Reading a nanobody interface through its mutants

The target is an archaeal GTP-dependent dephospho-CoA kinase, possibly one domain of it: MQLKLDKPLVVTPEYRERFSRMPEVLVTKESQLSFLSSKVLITVGDAVTATALKYEIIPKLSIIDLKTKRDDKMPLPPDKWDRTLRVTNPAGSITPELWGFVEDSIKFKGKTLIIVQGEEDLASIPCIVYAPEGAIVIYGVPDKGIAVYEVGECLRKVVLGEIEKLIGD

The starting nanobody is: DVQLQASGGGSVQAGGSLRLSCVASQNIDRFLKMGWYRQVPGSQRERVALILGDYIKYAGSVEGRFTISRDNAKNSIYLQMNNLKPEDSAVYYCRARSSGSYWGQGTQVTVSS

All structures and outcomes here are computer predictions, untested in the laboratory. Numbering runs sequentially along each chain, without an antibody scheme.

The site joins the target's two ends: the loop from Met1 to Lys7, and a helix bearing Leu160, Glu164 and Ile167 that leads to the terminal Asp169. Each mutant is built on and compared with the baseline, the best design so far. Swapped residues always belong to the nanobody.

What does p.Arg97Lys/p.Ser98Gly do in CDR3, where Arg97 hydrogen-bonds to the backbone of target Gly168 and Asp169, and Ser98 bonds to target Asp6? It is predicted to strengthen binding and becomes the baseline. Lys97 rests against target Ile167 and Asp169, while Gly98 only grazes the target. Lysine may fit better while keeping a positive charge near the acidic tail, though either swap could be responsible.

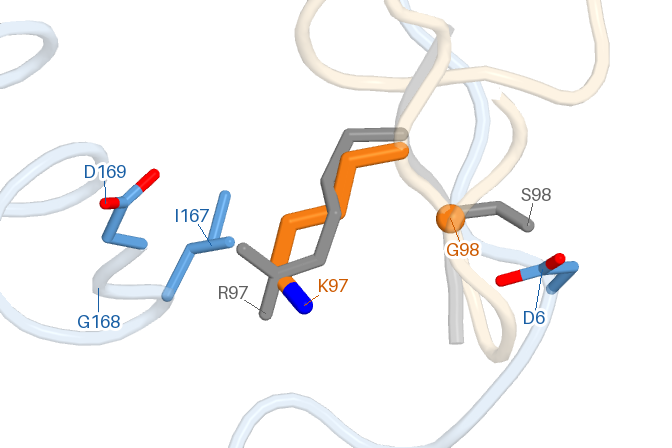
The swaps p.Arg97Lys/p.Ser98Gly near target Asp6, Ile167 and Asp169, with old side chains gray, new ones orange and target residues blue. These views use one predicted model apiece and draw its polar contacts as dashes; the discussion ignores those that don't recur across predictions.

In CDR2, Asp54 touches target Met1, and Tyr55 lies across target Leu160, Gly161 and Glu164. How does p.Asp54Thr/p.Tyr55Pro fare? Binding is predicted to weaken greatly, and no reliable pose emerges. Proline removes a broad aromatic surface and restricts the backbone, both plausible causes.

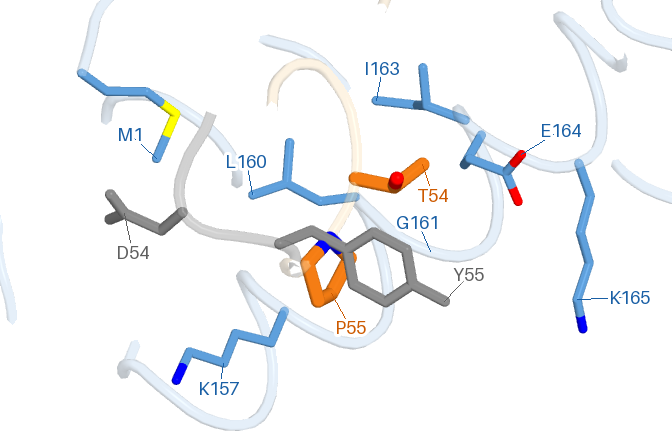
The p.Asp54Thr/p.Tyr55Pro mutant laid onto the earlier pose, beside target Met1, Leu160 and Glu164.

What about p.Asp29Thr/p.Leu32Val in CDR1, where Asp29 meets target Lys4 and Leu32 touches target Leu3, Leu5 and Ile167? This pair is predicted to strengthen binding and is kept. Thr29 makes only faint contact and Val32 retains just Ile167, but nanobody Arg47 gains a salt bridge to target Asp169. A smaller residue at 32 may let the nanobody settle differently.

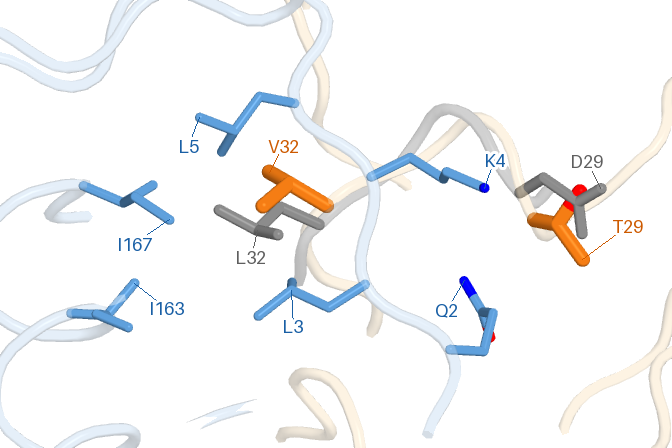
The swaps p.Asp29Thr/p.Leu32Val near target Leu3, Lys4 and Ile167.

Nanobody Gly53 skims the target's first three residues, and Arg95 forms a salt bridge with target Asp169. What follows from p.Gly53Arg/p.Arg95Asn? It is predicted to weaken binding sharply. Arg53 reaches target Leu3 and Val129 but approaches the positive Arg156, while Asn95 has no lasting contact. Repulsion and the lost bridge may both contribute.

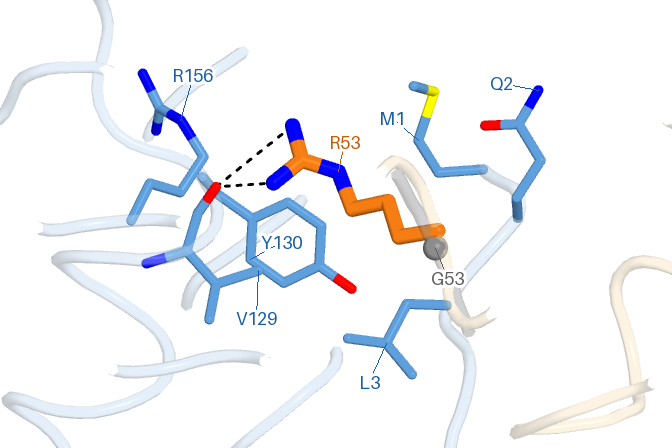
The swap p.Gly53Arg near target Leu3, Val129 and Arg156.

Does p.Phe31Ile/p.Val32Ile help or hurt, given that Phe31 has no regular partner and Val32 touches target Ile167? It is predicted to weaken binding. Ile32 adds target Leu3 and Leu5, and Ile31 stays unengaged, so the contacts do not explain the decline.

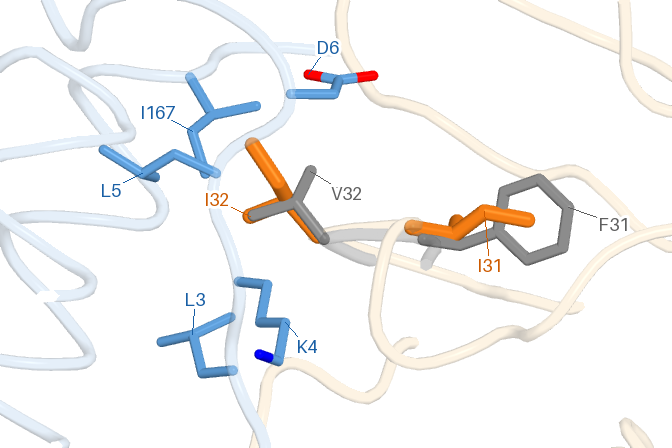
The swaps p.Phe31Ile/p.Val32Ile beside target Leu3, Leu5 and Ile167.

What happens with p.Gly53Gln/p.Ser99Asn, where Gly53 brushes the target's N-terminus and the Ser99 backbone bonds to target Asp6? Predicted binding weakens greatly. Asn99 keeps that bond and Gln53 meets target Gln2, Leu3 and Leu160, but nanobody Asp54 loses target Met1. A side chain at 53 may displace CDR2.

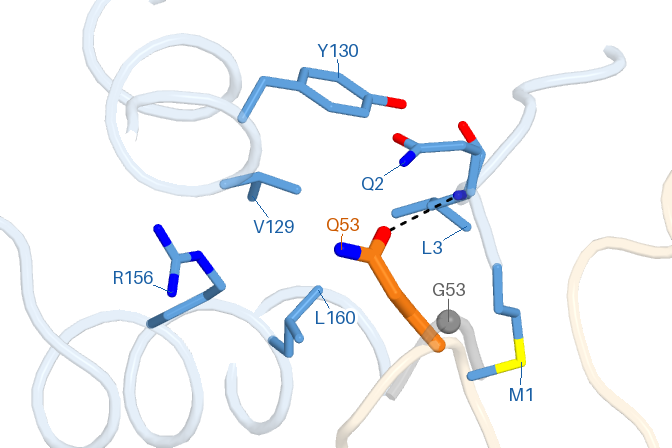
The swap p.Gly53Gln near target Gln2, Leu3 and Leu160.

Nanobody Leu50 touches target Glu164, Arg95 pairs with target Asp169, and Gly98 hardly reaches target Asp6 and Lys7. How does p.Leu50Ile/p.Arg95His/p.Gly98Ser compare? The trio is predicted to strengthen binding and becomes the baseline. Ile50 keeps Glu164, His95 rests against Asp169, and Ser98 recovers its hydrogen bond to Asp6. Nanobody Gly53 also gains a backbone-to-backbone bond with target Gln2. Together, these gains may outweigh the lost salt bridge.

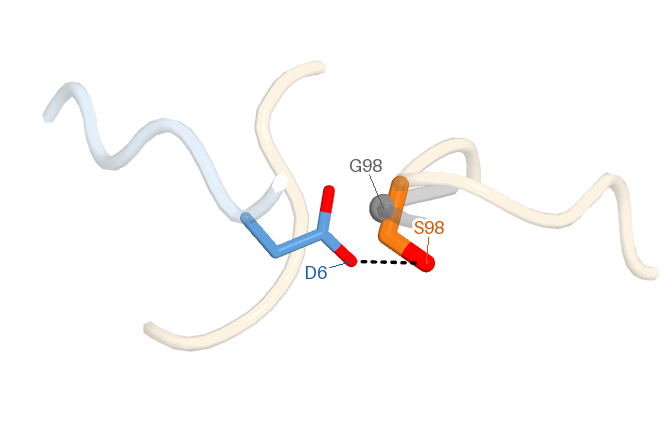
The swap p.Gly98Ser beside target Asp6.

What of p.Leu52Asn/p.Gly53Ala, when Leu52 nestles among target Leu3, Leu160, Ile163 and Glu164, and Gly53 bonds to target Gln2? It is predicted to weaken binding severely. The pose shifts, Asn52 hydrogen-bonds to Glu164, and Ala53 loses steady contact. A polar amide probably suits this largely hydrophobic patch poorly, and alanine may add crowding.

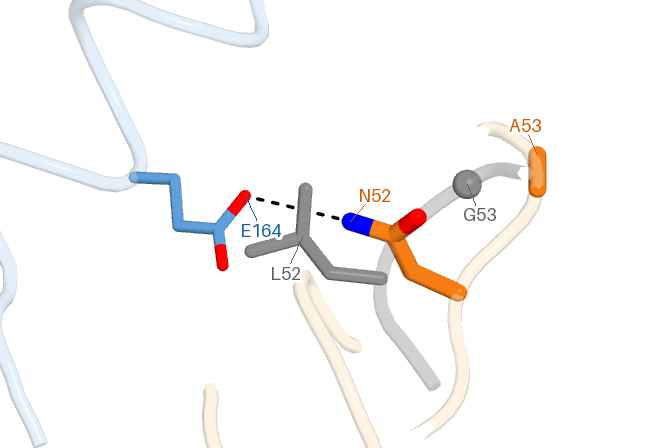
The swaps p.Leu52Asn/p.Gly53Ala near target Glu164, with the old binder laid onto the new pose.

With Asp54 against target Met1 and Lys97 against target Ile167 and Asp169, what does p.Asp54Ile/p.Lys97Asp bring? Binding is predicted to weaken greatly, with no dependable pose to inspect. One possible cause is repulsion between Asp97 and the target's acidic tail.

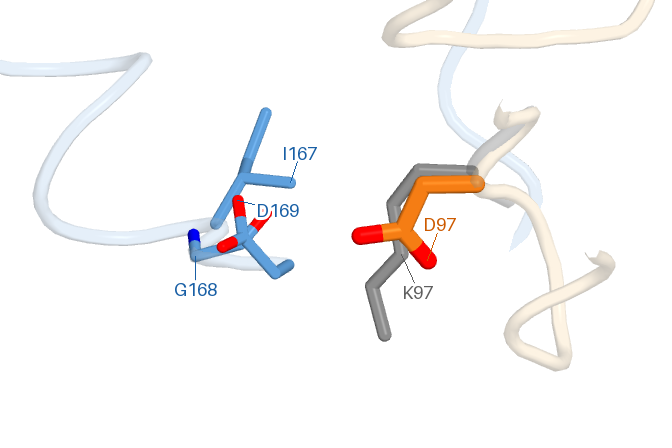
The swap p.Lys97Asp laid onto the earlier pose, near target Ile167, Gly168 and Asp169.

Nanobody Tyr55 now spans the target helix from Lys157 to Glu164, while Ser99 bonds to target Asp6 and touches Lys7. How does p.Tyr55Val/p.Ser99Lys turn out? It is predicted to weaken binding sharply, leaving the pose uncertain. Valine may cover too little helix, and Lys99 could be repelled by target Lys7.

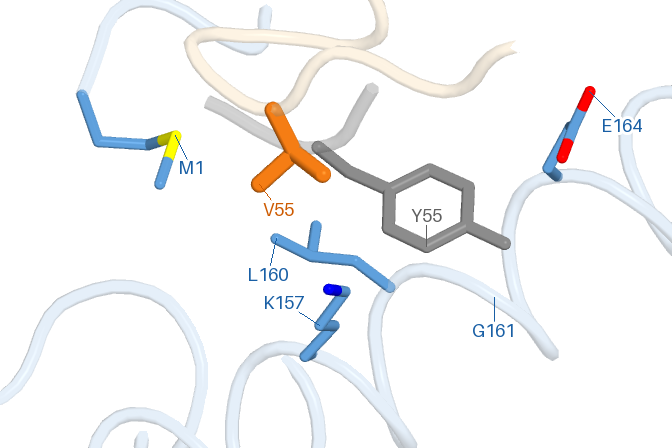
The swap p.Tyr55Val near target Lys157, Leu160 and Glu164.

What comes of p.Ile28Asp/p.Val32Pro/p.Asp54Asn, where Ile28 grazes target Gln2, Val32 touches target Leu3 and Ile167, and Asp54 meets target Met1? Predicted binding weakens. Asn54 keeps Met1, but Asp28 has no stable partner, Pro32 scarcely reaches the target, and nanobody Gly53 loses its backbone bond. Proline may distort CDR1.

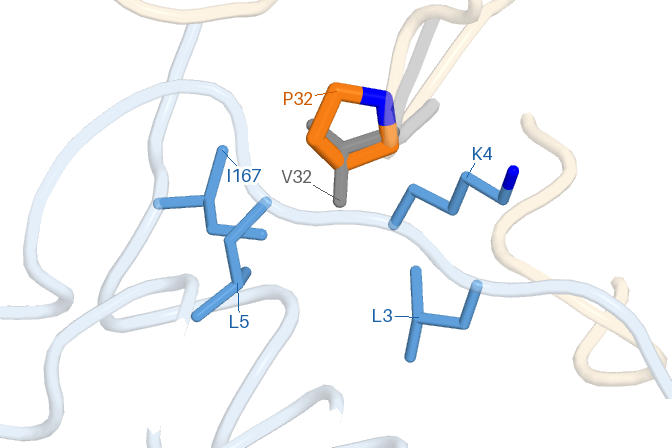
The swap p.Val32Pro beside target Leu3, Lys4 and Ile167.

Nanobody Arg30 has no regular partner, His95 touches target Asp169, and Ser99 engages target Asp6 and Lys7. Where does p.Arg30Asn/p.His95Ile/p.Ser99Tyr lead? It is predicted to weaken binding greatly. Neither Asn30 nor Ile95 holds the target, and Tyr99 keeps only the backbone bond to Asp6. Loosening both target ends probably contributes.

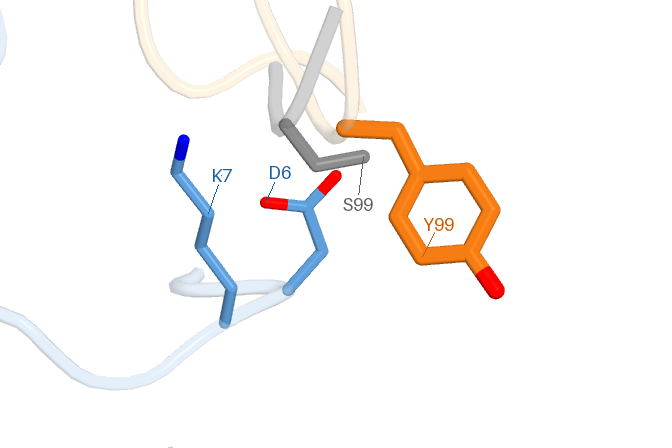
The swap p.Ser99Tyr near target Asp6 and Lys7.

How about p.Thr29Asp/p.Ser99Gly, with Thr29 against target Gln2 and Ser99 bonded to target Asp6 through both backbone and side chain? Binding is predicted to weaken. Asp29 still touches Gln2, but Gly99 retains only the backbone bond, and nanobody Gly53 loses its bond to Gln2. The missing hydrogen bonds may account for the change.

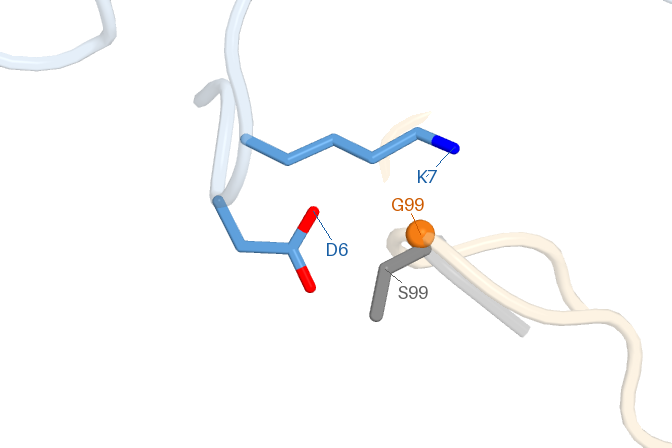
The swap p.Ser99Gly beside target Asp6 and Lys7.

What does p.Ile28Val/p.Leu52Phe do, given that Ile28 skims target Gln2 and Leu52 sits between target Leu3 and the helix? The pair is predicted to weaken binding severely. Val28 makes no lasting contact, and although Phe52 adds target Ile167, nanobody Gly53 and Arg70 lose their hold on Gln2. The larger ring may push its neighbors away.

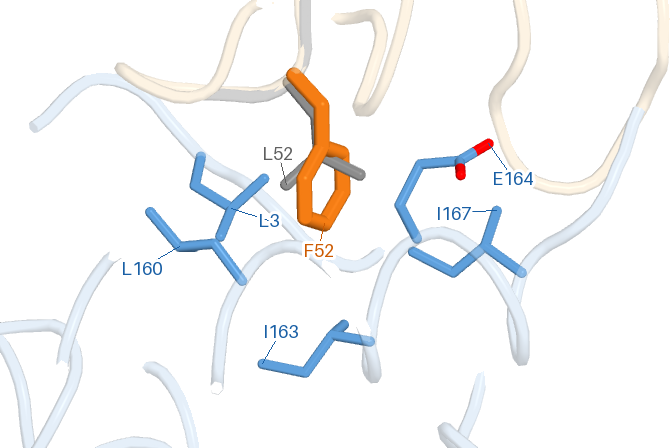
The swap p.Leu52Phe among target Leu3, Leu160, Ile163 and Ile167.

And p.Val32Ile/p.Leu52Phe, which combines that ring with a swap at Val32, the neighbor of target Leu3 and Ile167? It is predicted to weaken binding, though less severely. Ile32 keeps both partners and Phe52 again adds Ile167, while nanobody Gly53 again loses its bond. The repeat suggests crowding at 52, although phenylalanine is never tested alone.

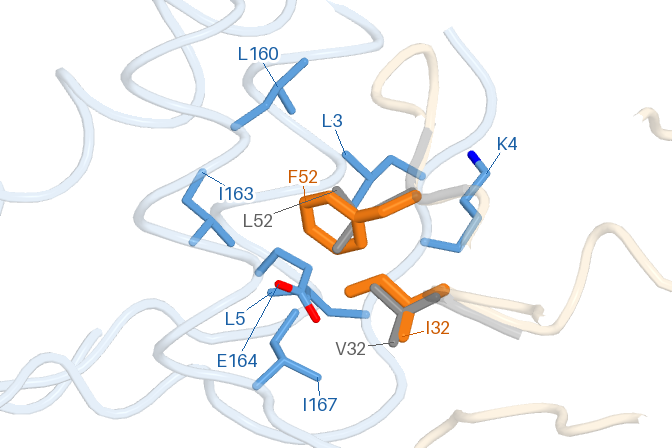
The swaps p.Val32Ile/p.Leu52Phe near target Leu3, Leu160 and Ile167.

Nanobody Arg30 is unengaged, while Tyr55 lies along the target helix. What results from p.Arg30Tyr/p.Tyr55Glu? Predicted binding weakens greatly. Tyr30 finds no steady partner, and Glu55 keeps target Lys157 and Leu160 but loses Gly161 and Glu164. Glutamate offers less surface than the ring and may be repelled by Glu164.

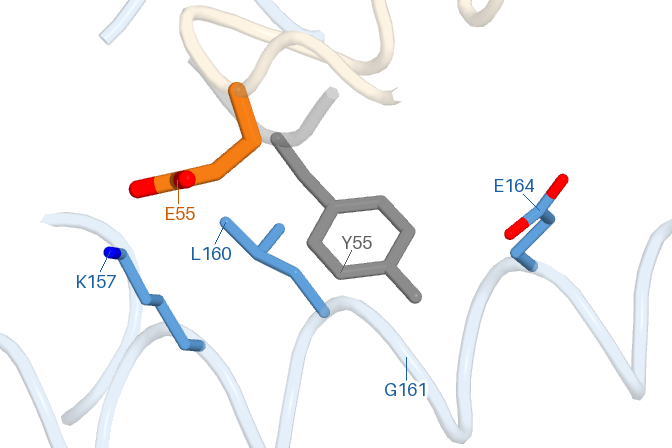
The swap p.Tyr55Glu beside target Lys157, Leu160, Gly161 and Glu164.

How does p.Thr29Asn/p.Leu52Ile fare, where Thr29 touches target Gln2 and Leu52 meets target Leu3, Leu160, Ile163 and Glu164? It is predicted to weaken binding sharply. Asn29 keeps Gln2, but Ile52 loses Leu160 and Ile163. Isoleucine branches closer to the backbone than leucine, so shape may matter here as well as hydrophobicity.

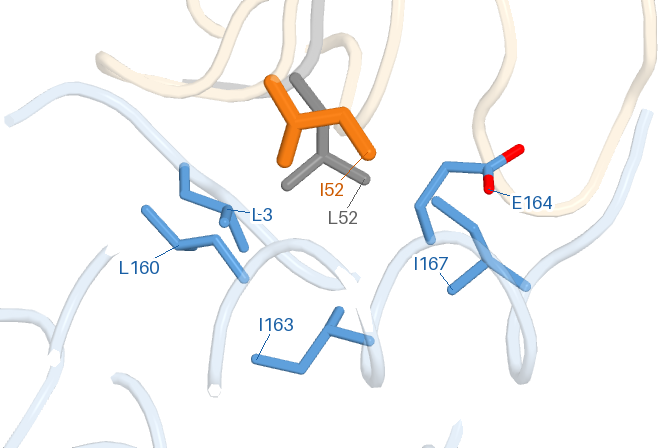
The swap p.Leu52Ile near target Leu3, Leu160 and Ile163.

Nanobody Ser98 hydrogen-bonds to target Asp6, and Ser101 brushes target Asp169. What is the effect of p.Ser98Trp/p.Ser101His? Binding is predicted to weaken greatly. Trp98 touches Asp6 without the bond, His101 stays peripheral, and nanobody Tyr37 and His95 lose their packing against Asp169. The added bulk may unseat CDR3.

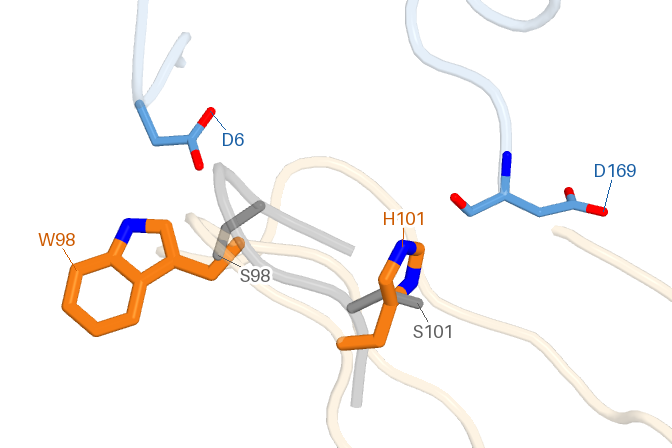
The swaps p.Ser98Trp/p.Ser101His near target Asp6 and Asp169.

The best design overall is the seventh mutant, which differs from the start by p.Asp29Thr/p.Leu32Val/p.Leu50Ile/p.Arg95His/p.Arg97Lys: DVQLQASGGGSVQAGGSLRLSCVASQNITRFVKMGWYRQVPGSQRERVAIILGDYIKYAGSVEGRFTISRDNAKNSIYLQMNNLKPEDSAVYYCHAKSSGSYWGQGTQVTVSS

Together these swaps are predicted to strengthen binding greatly over the start, with moderate confidence in the modelled interface.

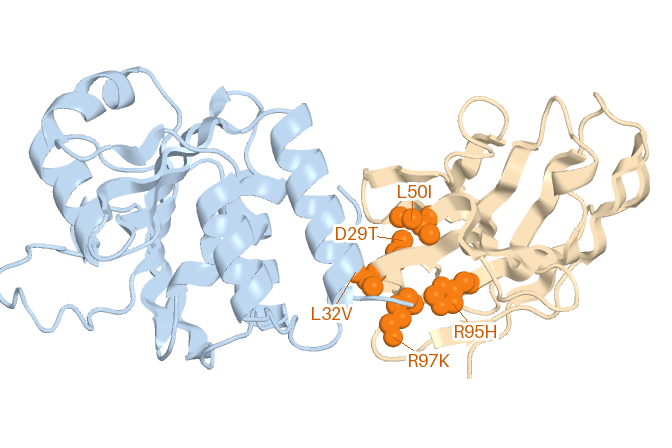
The final complex, with the target pale blue, the nanobody pale orange and side chains that differ from the start as orange spheres.

The predictions favor a binder that holds both target ends at once, though swaps always come in groups, so single-position preferences are inferences. Against target Leu3 and the helix, they favor a compact valine at nanobody position 32, leucine at 52 and an aromatic tyrosine at 55. Glycine at 53 allows a backbone bond to target Gln2, and small serines at 98 and 99 supply hydrogen bonds to target Asp6. Around the acidic target Glu164 and Asp169, the favored design places positive Lys33, Arg47 and Lys97, supported by Tyr37, Ile50 and His95.

The predictions argue against a side chain at 53, a polar, bulkier or differently branched residue at 52, losing the ring at 55, an acid at 97, and large residues at 98 or 99. They favor a close fit over simply touching more of the target.